The target is a polymerase beta nucleotidyltransferase domain-containing protein from Candidatus Wallbacteria, possibly a single domain of it.

Target sequence: MLSDSDRQVIIKCAKKYNVAMVILFGSAREVSDANDIDIGVKGLAPEHFFEFGWESCRDLSRPVDVIDLDDNCLFSRLAEKDGEVIYG

Starting nanobody, numbered sequentially along the chain: QVQLVESGGGLVQAGGSLRLSCAASGFTIRNSIAWWYRQAPGKEREWVAAIGVSGDETWYADSVKGRFTISRDNAKNTVYLQMNSLKPEDTAVYYCNVLRRVSRSILSMYWGQGTQVTVSA

All structures and outcomes here are computed predictions, and none has been measured in a laboratory.

Problem. With the starting nanobody as the baseline, how does a mutant carrying the CDR3 edits p.Arg104Lys, p.Leu107Gly and p.Ser108Lys fare?

Solution. It is predicted to bind far more weakly and has no reliable pose. In the baseline, Arg104 forms a salt bridge with target Asp71, Leu107 packs against target Phe49, Phe50 and Val66, and Ser108 hydrogen-bonds to target Asp65. Glycine removes a hydrophobic side chain and loosens the backbone, a plausible cause, though the edits cannot be separated.

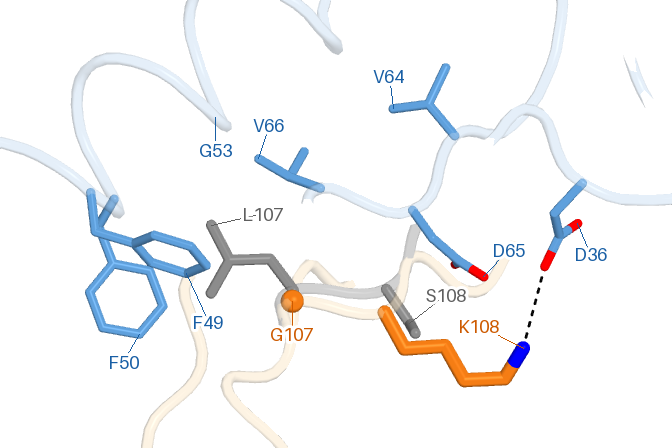
Edits p.Leu107Gly and p.Ser108Lys near target Phe49, Phe50, Asp65 and Val66, with old side chains gray, new ones orange and target residues blue. The close-ups each come from a single predicted structure, whose polar contacts are dashed; the discussion ignores those that don't recur across predictions.

Problem. What follows from p.Ile33Trp in CDR1 together with p.Arg104His and p.Ile106Ser in CDR3?

Solution. The edits are predicted to impair binding severely, leaving the mutant's placement uncertain. Baseline Ile33 rests on target Phe50 and Trp54, and Ile106 on target Ile67 and Phe75. Tryptophan may crowd the former patch, serine covers the latter poorly, and mostly neutral histidine is a weak partner for target Asp71. Any of these could contribute.

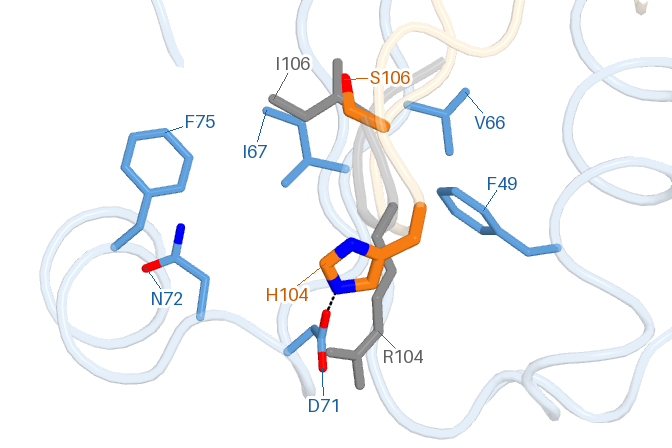
Edits p.Ile106Ser and p.Arg104His near target Ile67, Asp71 and Phe75.

Problem. How do p.Trp35Tyr in CDR1 and p.Ile106Val and p.Ser108Ala in CDR3 affect the baseline?

Solution. Together they are predicted to impair binding. Tyr35 still meets target Trp54 and Arg58, and Val106 still meets target Ile67 and Phe75, but both offer less surface. Ala108 cannot make the hydrogen bond to target Asp65, and binder Leu99 loses contact with target Phe50. Several small losses may add up.

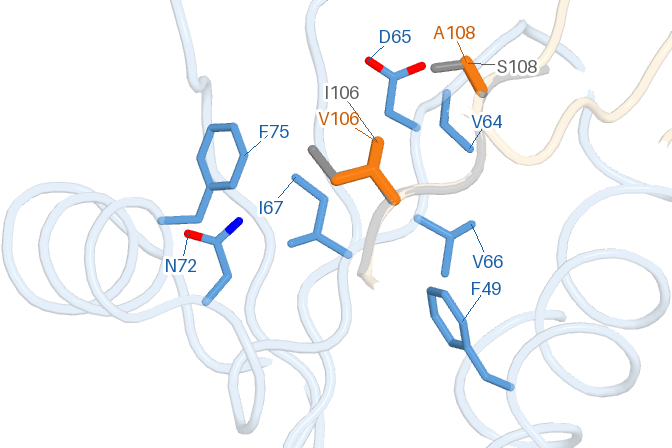
Edits p.Ile106Val and p.Ser108Ala near target Asp65, Ile67 and Phe75.

Problem. What does p.Ile33Tyr do alone in CDR1?

Solution. Predicted binding is essentially unchanged. Tyrosine lies against target Phe50 and Trp54 as isoleucine does, and binder Trp47 gains a contact with target Arg58. This aromatic patch seems to accept either a branched chain or a ring. The baseline keeps Ile33.

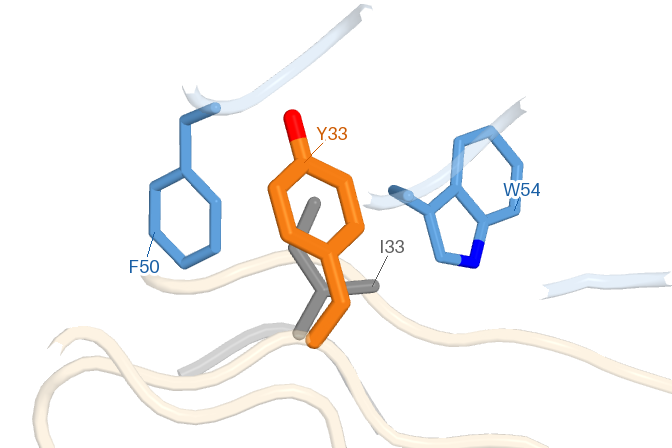
Edit p.Ile33Tyr beside target Phe50 and Trp54.

Problem. How does p.Met109Tyr in CDR3 compare with the baseline?

Solution. This mutant is predicted to bind much more weakly. Like methionine, tyrosine touches target Cys57 and Pro63 and keeps a backbone hydrogen bond with target Val64, but the bond from its backbone to target Asn35 disappears. A rigid ring probably strains the fit where the two chains run close together.

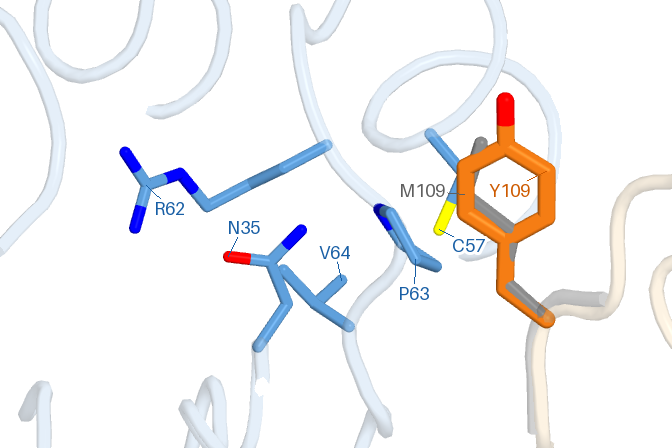
Edit p.Met109Tyr near target Asn35, Cys57, Pro63 and Val64.

Problem. What is the effect of p.Leu107Phe in CDR3?

Solution. A large loss of binding is predicted, with no dependable model of the complex. Leu107 fits against target Phe49, Phe50 and Val66 while its backbone pairs with that of Val66. Phenylalanine is also hydrophobic, so its larger, flatter shape is the likely difficulty.

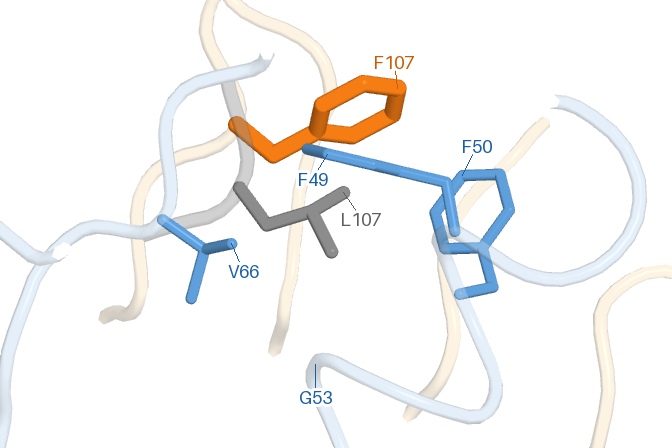
Edit p.Leu107Phe near target Phe49, Phe50, Gly53 and Val66.

Problem. What happens with p.Val53Ala in CDR2 plus p.Arg101Asn and p.Leu107Ile in CDR3?

Solution. The mutant is predicted to bind far more weakly, and its position is unresolved. All three original residues touch target Phe50. Alanine and asparagine are shorter than the residues they replace, and isoleucine branches closer to the backbone than leucine. Packing around that ring may suffer, but no single edit can be blamed.

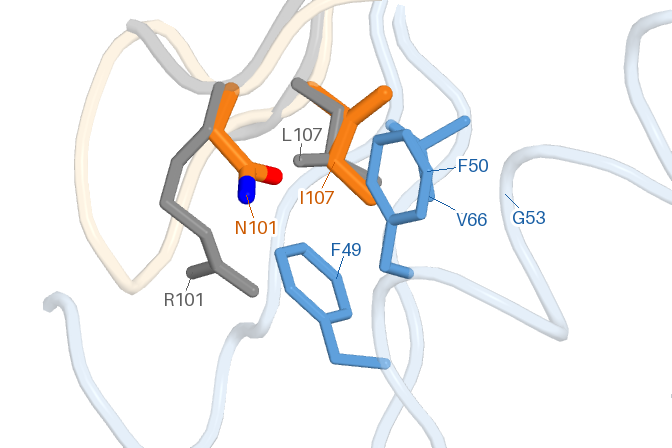
Edits p.Leu107Ile and p.Arg101Asn near target Phe49, Phe50 and Val66.

Problem. How does the nanobody respond to p.Met109Ala in CDR3?

Solution. The edit is predicted to improve binding, and this mutant becomes the baseline. Alanine retains the backbone hydrogen bonds to target Asn35 and Val64 and still touches target Cys57 and Pro63. Elsewhere, binder Trp47 reaches target Arg58, while binder Leu107 stops packing against target Val66. The contacts alone do not explain the gain, but a methyl group may fill a shallow site more comfortably than a long, flexible chain.

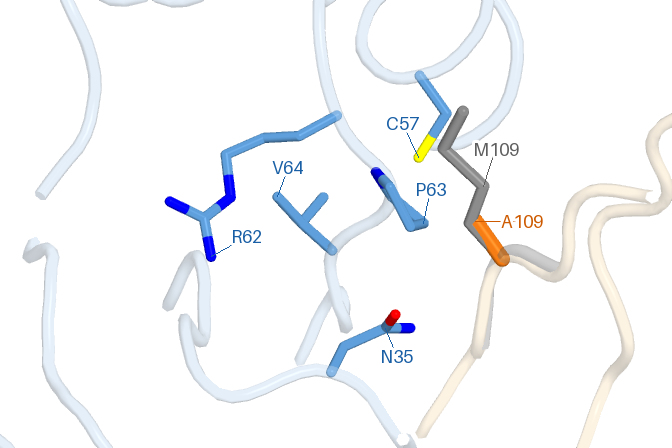
Edit p.Met109Ala near target Asn35, Cys57, Pro63 and Val64.

Problem. On this baseline, what does p.Ala109His do?

Solution. It is predicted to impair binding sharply. Histidine loses target Asn35 and Cys57 and the backbone pairing with target Val64. It instead lies against target Pro63 and Val64, hydrogen-bonding to the Val64 backbone and, through its own backbone, to target Asp65. As with tyrosine, a ring seems to disturb the close fit, and the new bonds do not compensate.

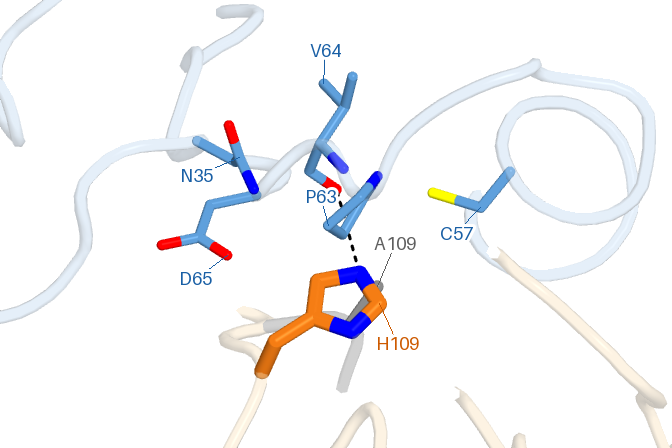
Edit p.Ala109His near target Asn35, Cys57, Pro63, Val64 and Asp65.

Problem. How does a mutant with p.Leu107Glu in CDR3 fare?

Solution. Much weaker binding is predicted, and no convincing pose emerges. Glutamate would put a negative charge where leucine meets target Phe49 and Phe50. Shedding water from a carboxylate beside these nonpolar rings is probably too costly.

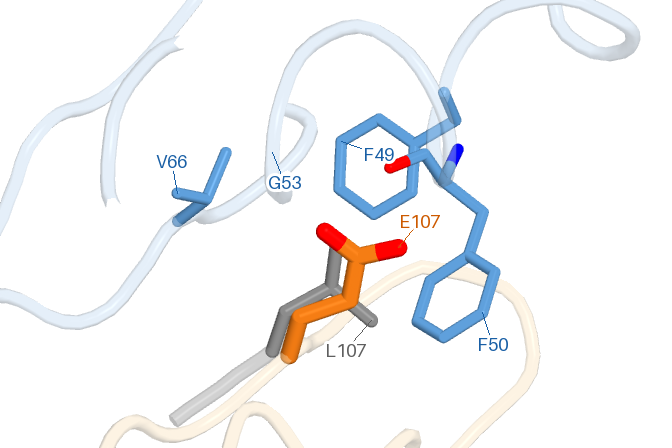
Edit p.Leu107Glu near target Phe49, Phe50 and Val66.

Problem. What comes of p.Asn31Gln in CDR1?

Solution. The mutant is predicted to bind about as tightly as the baseline and is not carried forward. Both amides only graze target Phe50, so a slightly longer side chain at the interface's edge appears to matter little.

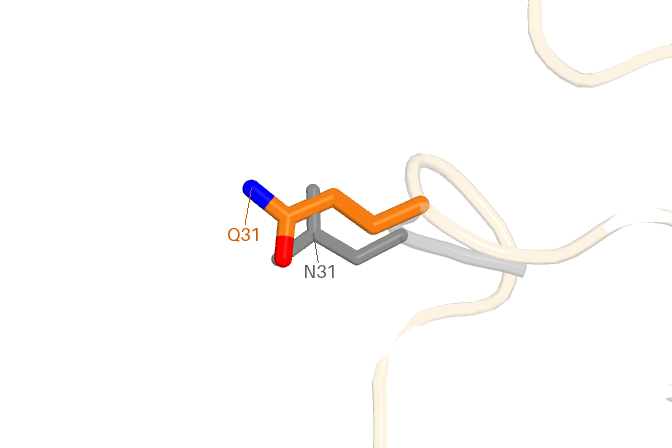
Edit p.Asn31Gln, with no target residue close enough to be drawn.

Problem. What results from p.Ser32Gly and p.Trp35Asp in CDR1 with p.Ser105Ile in CDR3?

Solution. The combination is predicted to impair binding greatly and yields no trustworthy pose. Baseline Ser32 merely brushes target Phe50, but Trp35 covers target Trp54, Cys57 and Arg58, which a small, charged aspartate could hardly do. Ser105 touches target Asp71 and hydrogen-bonds to target Asn72, and isoleucine lacks its hydroxyl. Changes at 35 and 105 are the likelier causes, though neither is isolated.

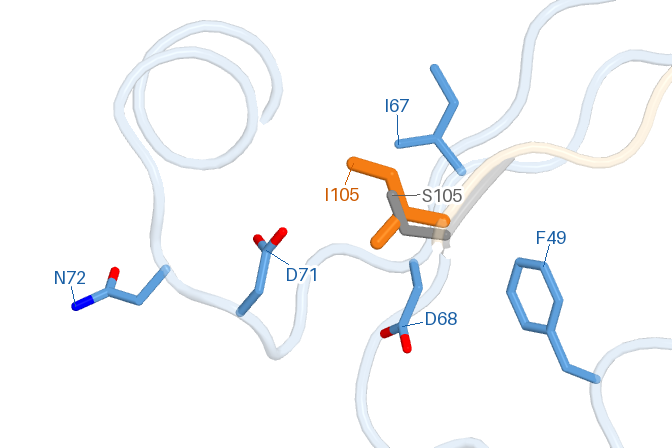
Edit p.Ser105Ile near target Asp68, Asp71 and Asn72.

Problem. How does CDR3 respond to p.Ser105His, p.Ile106Leu and p.Ser108Gln together?

Solution. This mutant is predicted to bind far more weakly. His105 keeps the backbone pairing with target Asp68 but loses the hydrogen bond to target Asn72. Leu106 holds target Ile67 but misses target Phe75, and Gln108 touches target Asp65 without a hydrogen bond. Binder Arg104 loses its salt bridge, and the binder's Ala109 backbone switches from target Asn35 to Asp65. Although binder Leu107 regains its packing with target Val66, the loop appears less well seated overall.

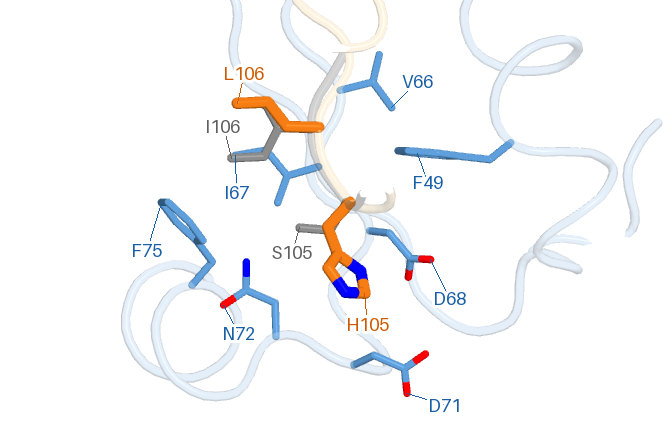
Edits p.Ser105His and p.Ile106Leu near target Ile67, Asp68, Asn72 and Phe75.

Problem. What does p.Leu107Tyr in CDR3 do to the baseline?

Solution. It is predicted to impair binding heavily, and the complex cannot be modelled with confidence. Tyrosine brings a bulky ring and a polar hydroxyl to leucine's place beside target Phe49 and Phe50. Together with the phenylalanine and glutamate mutants, this suggests a site selective for both shape and nonpolar character.

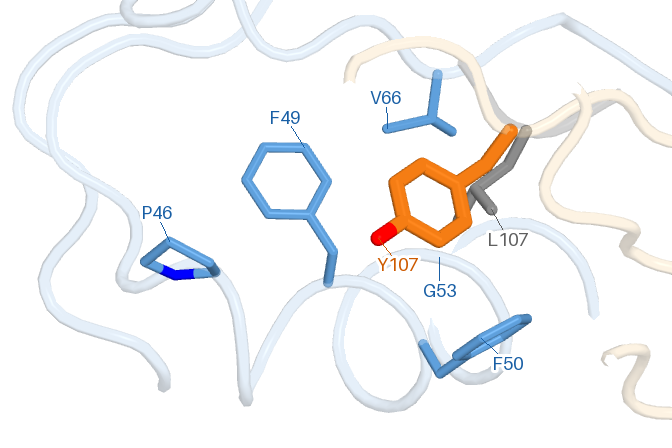
Edit p.Leu107Tyr near target Phe49, Phe50, Gly53 and Val66.

Problem. What is the outcome of p.Leu99His in CDR3?

Solution. Predicted binding falls steeply, with no credible placement on the target. Leu99 lies against target Phe50, Gly53 and Trp54, where glycine's lack of a side chain allows a close approach to the helix. A flat, polar imidazole probably suits this hydrophobic hollow poorly.

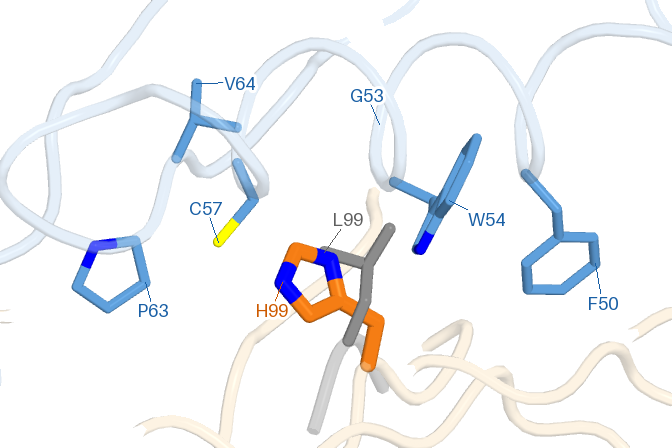
Edit p.Leu99His near target Phe50, Gly53 and Trp54.

Problem. How does p.Ser108His in CDR3 affect the nanobody?

Solution. It makes little difference to predicted binding, so Ser108 stays. Histidine preserves the hydrogen bond to target Asp65 and also packs against it, while binder Leu107 recovers its packing with target Val66. There seems to be room here for a larger residue that keeps the bond.

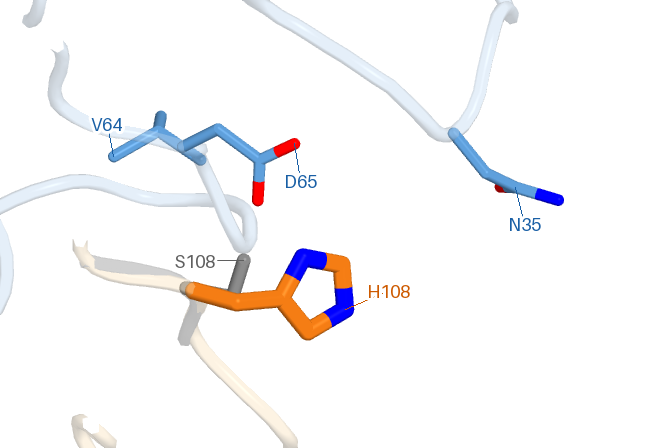
Edit p.Ser108His near target Asn35, Val64 and Asp65.

Problem. What follows from the CDR3 edits p.Leu99Ser, p.Ser108Asn and p.Ala109Leu?

Solution. The mutant is predicted to bind much more weakly and lacks a well-defined pose. Serine would leave leucine's space by target Phe50 and Trp54 largely empty, asparagine might alter the bond to target Asp65, and leucine adds branched bulk beside target Cys57 and Pro63. Their individual effects remain unknown.

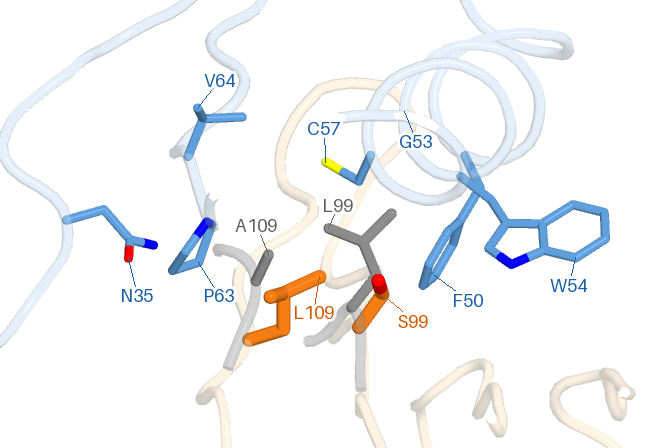
Edits p.Ala109Leu and p.Leu99Ser near target Phe50, Trp54, Cys57 and Pro63, with the mutant laid onto the baseline's pose.

Problem. How do p.Asn31Gly and p.Ile33Tyr in CDR1 fare with p.Val53Pro in CDR2?

Solution. Together they are predicted to improve binding, and the mutant becomes the baseline. Their partners are unchanged: Gly31 skims target Phe50, Tyr33 rests on target Phe50 and Trp54, and Pro53 meets target Phe50. Binder Leu107 again packs against target Val66. Glycine and proline may reshape the loops, but the contacts give no clear explanation. Tyr33 alone made no difference earlier, and none of these edits can take sole credit.

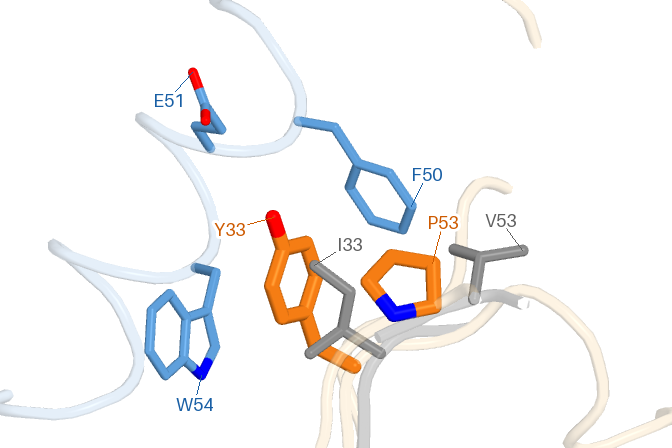
Edits p.Ile33Tyr and p.Val53Pro near target Phe50, Glu51 and Trp54.

The best design overall carries p.Asn31Gly, p.Ile33Tyr, p.Val53Pro and p.Met109Ala. It has a confidently modelled interface and is predicted to bind far more tightly than the starting nanobody.

Final sequence: QVQLVESGGGLVQAGGSLRLSCAASGFTIRGSYAWWYRQAPGKEREWVAAIGPSGDETWYADSVKGRFTISRDNAKNTVYLQMNSLKPEDTAVYYCNVLRRVSRSILSAYWGQGTQVTVSA

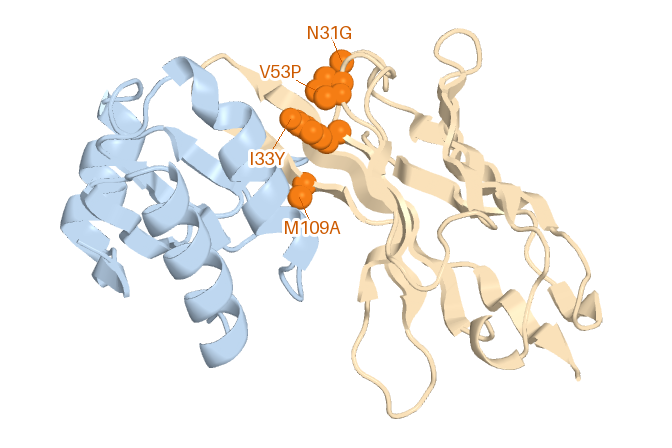
The whole final complex, with the target pale blue, the binder pale orange and side chains that differ from the start as orange spheres.

The predictions favor a binder that covers the target helix around Phe49, Phe50 and Trp54 with well-fitted hydrophobic side chains. Leucine is preferred at binder positions 99 and 107, isoleucine or tyrosine suits 33, and the best design has Trp35 and Pro53 alongside them.

They also favor CDR3 pairing its backbone with target Val64, Val66 and Asp68, with a small alanine at binder position 109 and serine or histidine at 108 to hydrogen-bond to target Asp65. Keeping binder Ile106 against target Ile67 and Phe75, Ser105 by target Asn72 and Arg104 by target Asp71 looks prudent, although these positions change only in combinations. The clearest things to avoid, by prediction, are rings at 107 or 109, a negative charge at 107 and histidine at 99.